# Substitutions in a minibinder against YqbN

The target was the uncharacterized protein YqbN from Bacillus subtilis.

Target sequence: MSEKQNEKVYDLSFFMPGQTIEAEEVEVPISKRFVDKEGNVVPFIFKAITTERIDELEKENTTYKNVKGRGRVKELDSQRFYARIAVETTVYPNFKAKELREAYKTEDPVEVAKRVLSVGGEYANWLNKAIEINGFDDDLEDLEEAAKN

Starting minibinder sequence: STPVQEFLERAARQVIRQLRAARVQDERDLYVFLFIQDFIHAFRDDPGEVRAAAPHLLGDLAEIARLVRASGDRKLLDYFERFRRVVEFLAS

Co-folded model of the target and the binder:
């Protein structure tokens, strides 16, 4: 008897806590201005954050405006929402670190990032890469399908 | 005009200002992405109001397309034109 009659049962063990591969850390050289003592570019290190954390950040950056006859309308502060995602996605440098907040004279990690990434294009490049790593890919395809209805 | 229309018009005009000031392609990529996300979130929340707003956005979307085209980035332009076709469909 070598039959594998259980092979067609869907085995959930591959999805159990502790059995999955964690999100990958990705090295990204954001700017050539960040060099080590030997003149080598120091890359940022990114790691995607959880779906739960993204949902929390969305709620924190959504405001409601009162509208006559309609109640409240939701408005997402998308620039801050994605900036906060990028801060938390950035394992290195840690823009929440007390050392950086003190050096750049602000308590807001988003503002720390802006002050570190102060040369044209650096901040946008950083946000774009963080957006990509978290899989904010083609929501446009979803919109295309939804619009047909 | 409705609050959804006013929001989307503000967002579109902000992107136009940002694209006019943009100095590098990464900035243009970001600003276009953020606007499209504003639209998608609004559509998910209130598709009927976004459909009603769509005709009022077409002029601003044409200007965004012109600015992106002038930048020379074919990939970003193709992406934005896909989005613009959706808005044109909603407006029809």
């Amino acid at each position: 008897m070598s039959e594998k009659q259980n092979e067609k049962v869907y085995d959930l063990s591959f999805f159990m806590p502790g059995q999955t591969i964690e999100a990958e850390e990705v090295e990204v050289p954001i700017s050539k201005r960040f060099v080590d003592k030997e003149g080598n570019v120091v890359p940022f290190i990114f790691k995607a954050i959880t779906t739960e954390r993204i949902d929390e950040l969305e709620k924190e950056n959504t405001t409601y405006k009162n509208v006559k006859g309609r109640g409240r309308v939701k408005e997402l502060d998308s620039q801050r929402f994605y900036a906060r995602i990028a801060v938390e996605t950035t394992v290195y440098p840690n823009f929440k670190a007390k050392e950086l907040r003190e050096a750049y004279k602000t308590e807001d990690p988003v503002e720390v990032a802006k002050r570190v990434l102060s040369v044209g294009g650096e901040y946008a490049n950083w946000l774009n890469k963080a957006i990509e790593i978290n899989g904010f890919d083609d929501d446009l395809e979803d919109l295309e399908e939804a619009a047909k209805n | 005009s409705t609050p959804v229309q006013e929001f989307l018009e503000r967002a579109a005009r902000q992107v136009i200002r940002q694209l006019r000031a943009a100095r590098v392609q990464d900035e243009r990529d970001l600003y276009v992405f953020l606007f499209i996300q504003d639209f998608i979130h609004a559509f998910r929340d209130d598709p009927g109001e976004v459909r009603a707003a769509a005709p009022h956005l077409l002029g601003d979307l044409a200007e965004i397309a012109r600015l992106v085209r002038a930048s020379g980035d074919r990939k970003l332009l193709d992406y934005f034109e896909r989005f613009r076709r959706v808005v044109e469909f909603l407006a029809s």

All structures and binding outcomes described here were predicted by computation, and none was measured.

## Round 1

The binder substitutions p.Asp29Arg + p.Phe33Tyr + p.Leu90Phe scored about level with the starting design, which remained the incumbent. In the binder's second helix, Tyr33 kept the contact with target Ile131 but lost Tyr82, and Arg29 found no stable partner. In the fourth helix, the larger Phe90 reached target Leu143 as well as Ala147. These gains and losses may have offset each other.

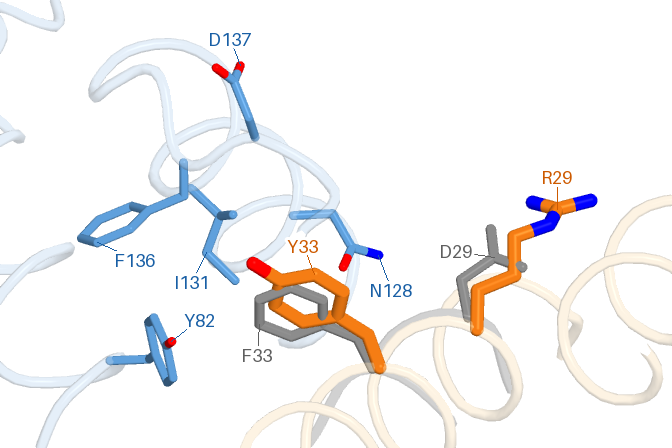
The p.Phe33Tyr and p.Asp29Arg sites, with old side chains in gray, new ones in orange, and target residues including Tyr82, Asn128 and Ile131 in blue. These views use one predicted model apiece and draw its polar contacts as dashes; only those that persist from model to model count as bonds in the text.

## Round 2

With p.Asp29Arg + p.Phe33Tyr + p.Phe89Arg, the design was about as likely to bind as the incumbent, by the model, and was not kept. Binder Tyr33 retained target Tyr82 and Ile131, reached Phe136 and hydrogen-bonded to its backbone. Binder Arg89, however, only grazed target Ala147, where phenylalanine had rested, and Arg29 stayed marginal to the interface.

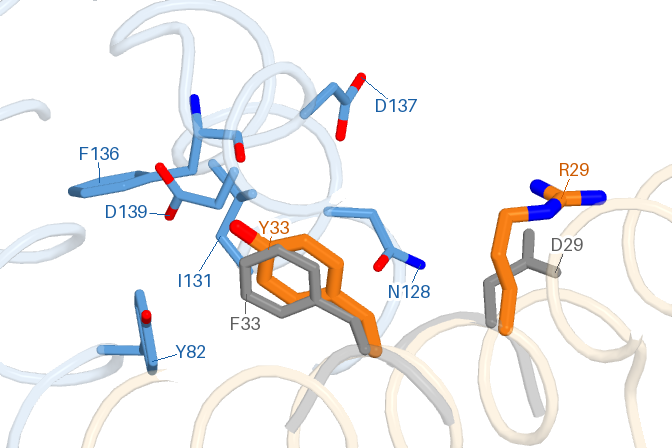
Substitutions p.Phe33Tyr and p.Asp29Arg beside target Tyr82, Asn128, Ile131 and Phe136.

## Round 3

The combination p.Gln37Gly + p.Leu67Ile + p.Phe89Arg scored below the incumbent and was dropped. Binder Gln37 had lain against target Tyr82 and hydrogen-bonded to it, whereas glycine hardly reached it. Glycine also tends to destabilize helices, making it a plausible cause, though it was not tested alone. Binder position 67 stayed off the interface, and Arg89 kept the contact with target Ala147.

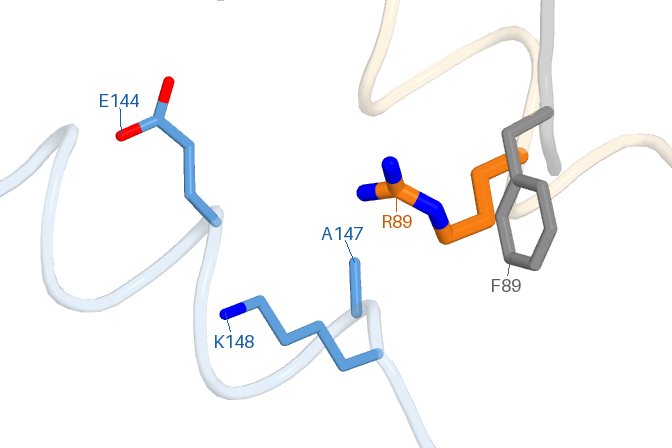
The p.Phe89Arg site with target Glu144, Ala147 and Lys148.

## Round 4

By the model, p.Gln14Tyr + p.Asp38Leu + p.Ile40Phe made binding less likely, so the incumbent stood. Binder Asp38 had hydrogen-bonded to target Ser78, which leucine's nonpolar side chain could not do, and Leu38 made little contact in exchange. Binder Phe40 kept target Leu143 but traded Asp139 for Asp142, while Tyr14 gained a hydrogen bond to target Gln79. Losing the polar group at 38 or adding bulk at 40 may have outweighed that gain.

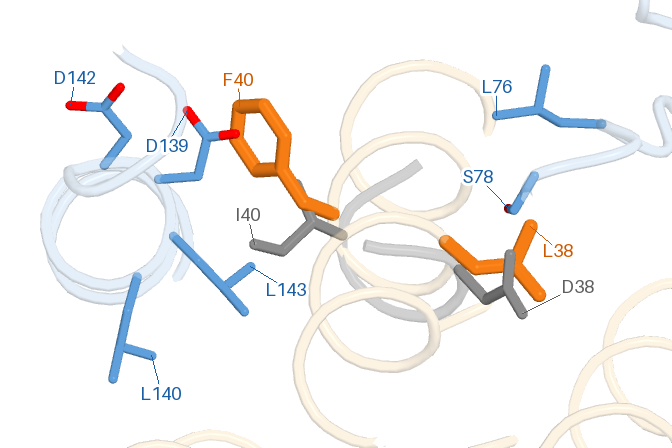
Substitutions p.Ile40Phe and p.Asp38Leu near target Leu76, Ser78, Asp139, Asp142 and Leu143.

## Round 5

Next came p.Ile40Leu + p.Glu49Gly + p.Arg82Phe, which scored below the incumbent and was set aside. Binder Leu40 preserved the contacts with target Asp139 and Leu143. The other substitutions removed salt bridges, from binder Glu49 to target Arg70 and from binder Arg82 to target Glu144. Phe82 still lay against target Leu140 and Glu144, but a neutral ring probably suited this acidic stretch less well. Glycine in the third helix could also have contributed.

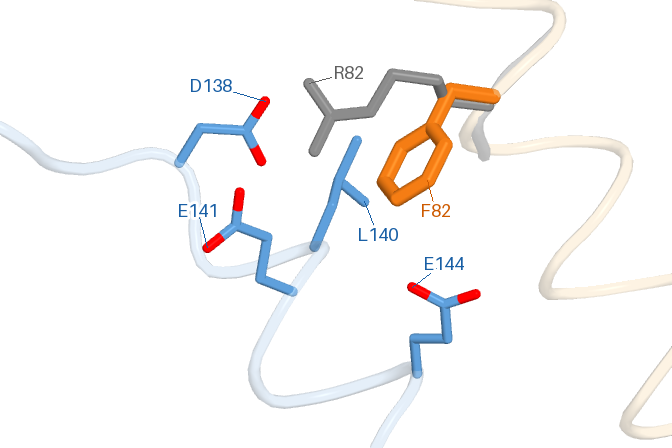
The p.Arg82Phe site among target Asp138, Leu140, Glu141 and Glu144.

## Round 6

The variant p.Phe33Tyr + p.Leu61Val + p.Tyr79Leu scored on a par with the incumbent and did not replace it. Binder Tyr33 added target Asp138 to its neighbors, and position 61 had no lasting target contact in either form. Binder Leu79 covered target Leu140 as tyrosine had, suggesting that this hydrophobic contact did not require an aromatic ring.

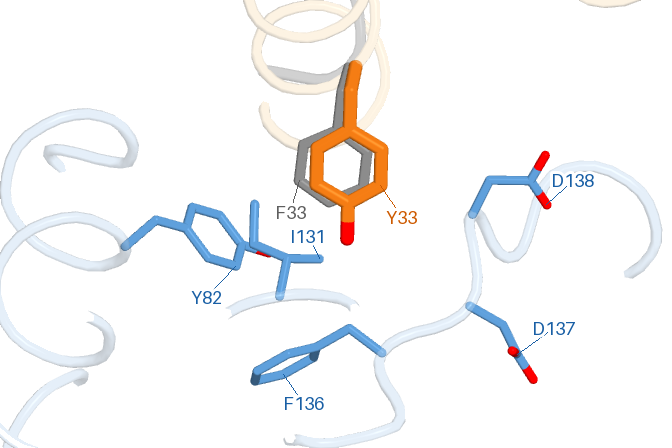
Substitution p.Phe33Tyr with target Tyr82, Ile131 and Asp138.

## Round 7

A design carrying p.Pro3Val + p.Asp26Leu + p.Asp45Trp was less likely to bind than the incumbent, by the model, and was discarded. Binder Leu26 still met target Asn125 but lost Ala124 and the backbone hydrogen bond to Asn128. Binder Trp45 spread over target Tyr64, Val73 and Lys74 at the cost of the Lys74 salt bridge, and Val3 added target Lys65. The extra nonpolar contact apparently did not repay the lost polar interactions.

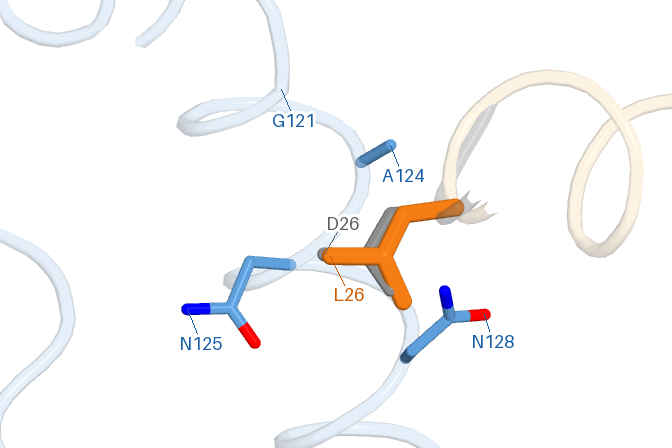
The p.Asp26Leu site beside target Ala124, Asn125 and Asn128.

## Round 8

Together, p.Val4Thr + p.Asp26Ser + p.Leu90Ile scored about the same as the incumbent, which stayed in place. Binder Ser26 kept its backbone hydrogen bond to target Asn128 and added bonds to Asn125 and the Gly121 backbone, so a small polar residue seemed to fit. Binder Thr4 only brushed target Val73, and Ile90 met target Ala147 as leucine had. Elsewhere, the salt bridge to target Arg70 passed from binder Glu49 to Glu6.

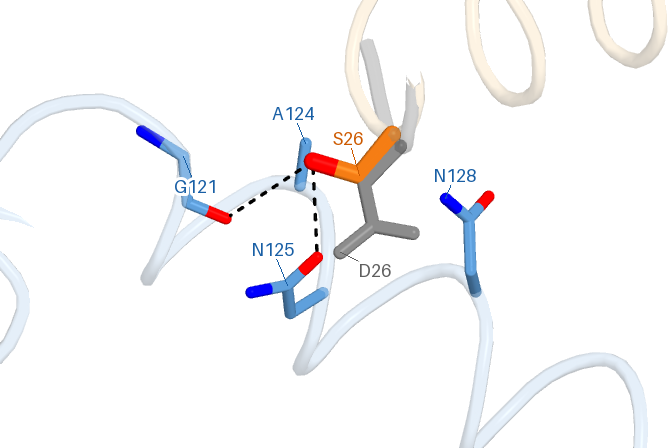
Substitution p.Asp26Ser near target Gly121, Ala124, Asn125 and Asn128.

## Round 9

The set p.Val24Thr + p.Asp29Arg + p.Asp60His scored above the incumbent and replaced it. In a binder loop, Thr24 settled against target Gly121, which valine had scarcely reached. Binder Arg29 only skimmed target Asn128, and His60 had no stable target partner.

Removing two aspartates and adding an arginine shifted the binder's charge in the positive direction, which may have suited the target's acidic C-terminal region. Arg29 had brought no gain in earlier combinations, however, and no single substitution could be credited.

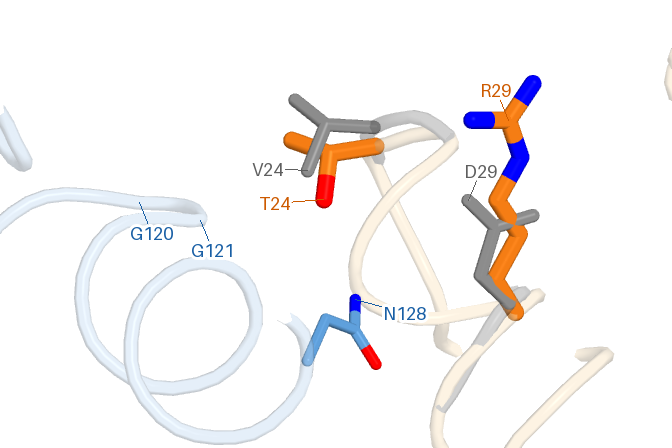
The p.Val24Thr and p.Asp29Arg sites with target Gly120, Gly121 and Asn128.

## Round 10

Adding p.Asp26Ser + p.Glu49Arg + p.Val86Thr made the design slightly more likely to bind, by the model, and all three were carried forward. Binder Ser26 hydrogen-bonded to target Asn125, where aspartate had simply rested, and kept the backbone bond to Asn128. Binder Arg49 made only glancing contact with target Arg70, a partner Glu49 had already lost. Binder Thr86 met target Leu143 and Glu144, like the similarly shaped valine. The serine's bond may have helped, but its effect was not isolated.

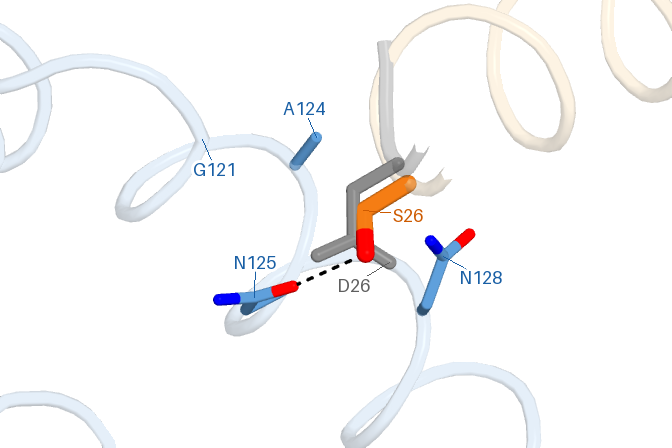
The p.Asp26Ser site with target Gly121, Ala124, Asn125 and Asn128.

## Round 11

On its own, p.Gln37Tyr scored below the incumbent and was not adopted. The binder's new ring touched target Tyr82, Phe136 and Asp139, and hydrogen-bonded to Asp139 and the Phe136 backbone. Glutamine's bond to target Tyr82 disappeared, as did those from binder Ser26 to target Asn125 and from the binder Leu34 backbone to target Ser78. The bulkier residue may have won its local contacts by disturbing how the second helix sat.

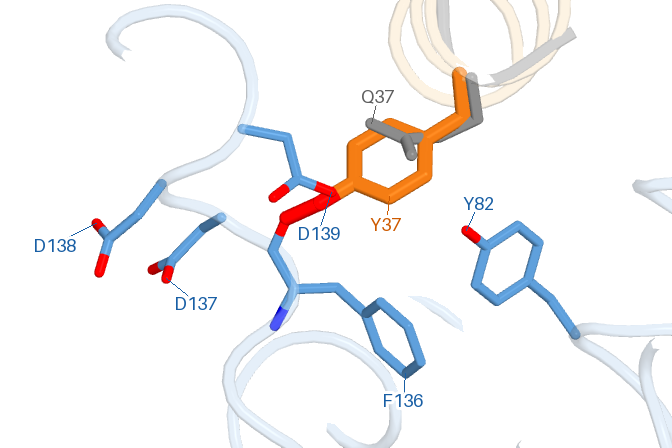
Substitution p.Gln37Tyr among target Tyr82, Phe136 and Asp139.

## Round 12

The single substitution p.Phe7Arg left the design less likely to bind, by the model, and Phe7 was retained. In the binder's first helix, arginine still lay against target Glu75 but formed no salt bridge despite its opposite charge. Nearby, binder Ser1 lost its backbone hydrogen bond to target Arg70, and Pro3 lost target Val73. The aromatic ring may have helped seat the binder's N-terminal end on the target's strands.

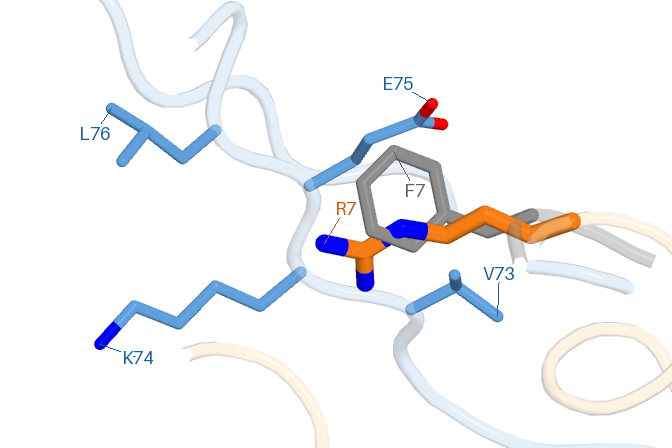
The p.Phe7Arg site beside target Val73, Lys74, Glu75 and Leu76.

## Round 13

With p.Ser26Asp + p.Phe33Tyr + p.Thr86Val, the design scored roughly even with the incumbent, which was kept. Binder Asp26 gave up the hydrogen bond to target Asn125, Val86 had the same partners as threonine, and Tyr33 again reached target Asp138. Undoing part of round 10 at no clear cost suggested that the preferences at 26 and 86 were mild, although the tyrosine could have masked a small loss.

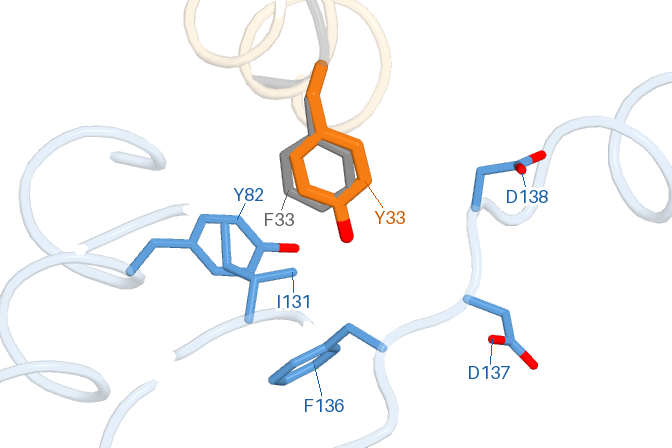
The p.Phe33Tyr site near target Tyr82, Ile131, Phe136 and Asp138.

## Round 14

By the model, p.Thr2Ser + p.Ala11Lys + p.Leu90Met left the likelihood of binding essentially unchanged, and the incumbent stood. Neither binder Ser2 nor Lys11 engaged the target consistently. The longer Met90 reached target Leu143 in addition to Ala147, as phenylalanine had in round 1, again without evident benefit.

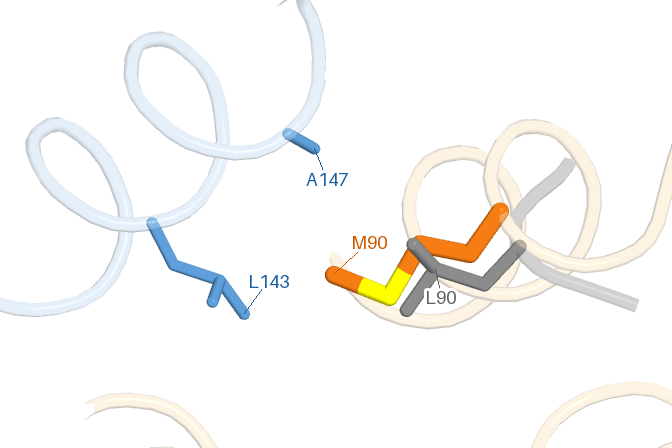
Substitution p.Leu90Met with target Leu143 and Ala147.

## Round 15

The variant p.Phe7Glu + p.Glu27His + p.His41Ile scored below the incumbent and was dropped. Binder Glu7 placed a negative charge near target Glu75, and the same N-terminal contacts were lost as with Arg7. Binder Ile41 lacked histidine's hydrogen bond to target Glu58 and only grazed Leu76, while His27 kept target Ala124 but lost Gly121. Any of these could have mattered, though removing Phe7 had already been costly alone.

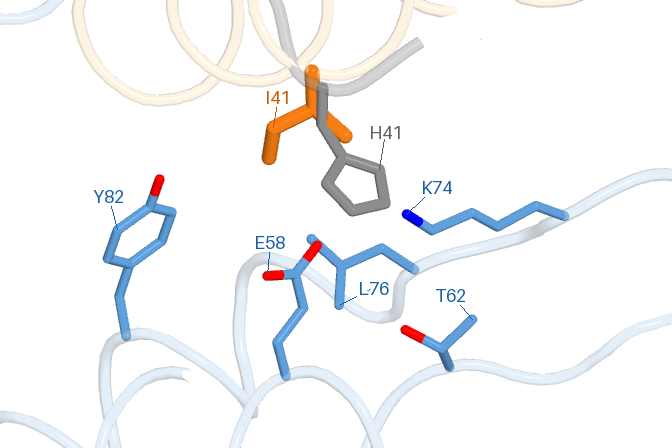
The p.His41Ile site among target Glu58, Thr62, Leu76 and Tyr82.

## Round 16

Made alone, p.Asp38Gln scored above the incumbent and was carried forward. Binder Asp38 had hydrogen-bonded to target Ser78. Glutamine instead lay against Ser78 and bonded to the backbone of target Leu76. It is longer than aspartate and its neutral amide can donate a hydrogen bond, which probably let it reach a backbone carbonyl. A helical turn away, binder His41 gained closer contact with target Glu58 and Thr62, while the more distant Thr24 lost target Gly121.

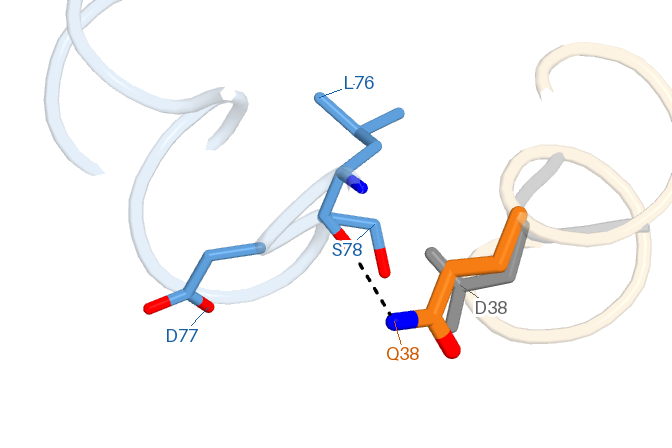
Substitution p.Asp38Gln beside target Leu76, Asp77 and Ser78.

## The final design

The best design carried p.Val24Thr + p.Asp26Ser + p.Asp29Arg + p.Asp38Gln + p.Glu49Arg + p.Asp60His + p.Val86Thr, from rounds 9, 10 and 16. It scored far above the starting design, and its interface was predicted with confidence.

Final sequence: STPVQEFLERAARQVIRQLRAARTQSERRLYVFLFIQQFIHAFRDDPGRVRAAAPHLLGHLAEIARLVRASGDRKLLDYFERFRRTVEFLAS

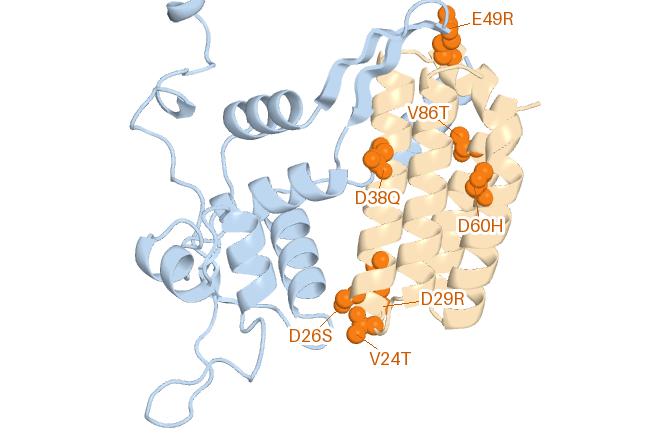
The final complex, with the target in pale blue, the binder in pale orange, and side chains that differ from the start as orange spheres.

## What the predictions favored

The binder's second helix carried the center of the modelled interface. Its hydrophobic Leu30, Phe33 and Leu34 covered target Ala124, Leu127, Ile131 and Tyr82. Binder Phe39, Ile40 and Phe43 joined Tyr79, Phe83, Phe89 and Leu90 of the fourth helix around target Leu140, Leu143, Ala146 and Ala147. Tyrosine at binder position 33 and other hydrophobic residues at 79 and 90 appeared tolerated, without clear gain.

Around those patches, the predictions favored polar side chains of suitable reach. The clearest evidence was for glutamine at binder positions 37 and 38, bonding to target Tyr82 and the Leu76 backbone respectively. In the first helix, they favored keeping Phe7 against target Val73 and Glu75.

Grouped substitutions gave weaker support for serine or aspartate at binder position 26, His41 facing target Glu58, and salt bridges from binder Asp45 and Arg82 to target Lys74 and Glu144. Binder Thr24, Arg29 and His60 were favored as a set.

The predictions argued against a charge at binder position 7, tyrosine or probably glycine at 37, and combinations that replaced hydrogen bonds or salt bridges with nonpolar bulk. Added contacts alone were a poor guide to predicted binding, because gains at one position often came with losses elsewhere.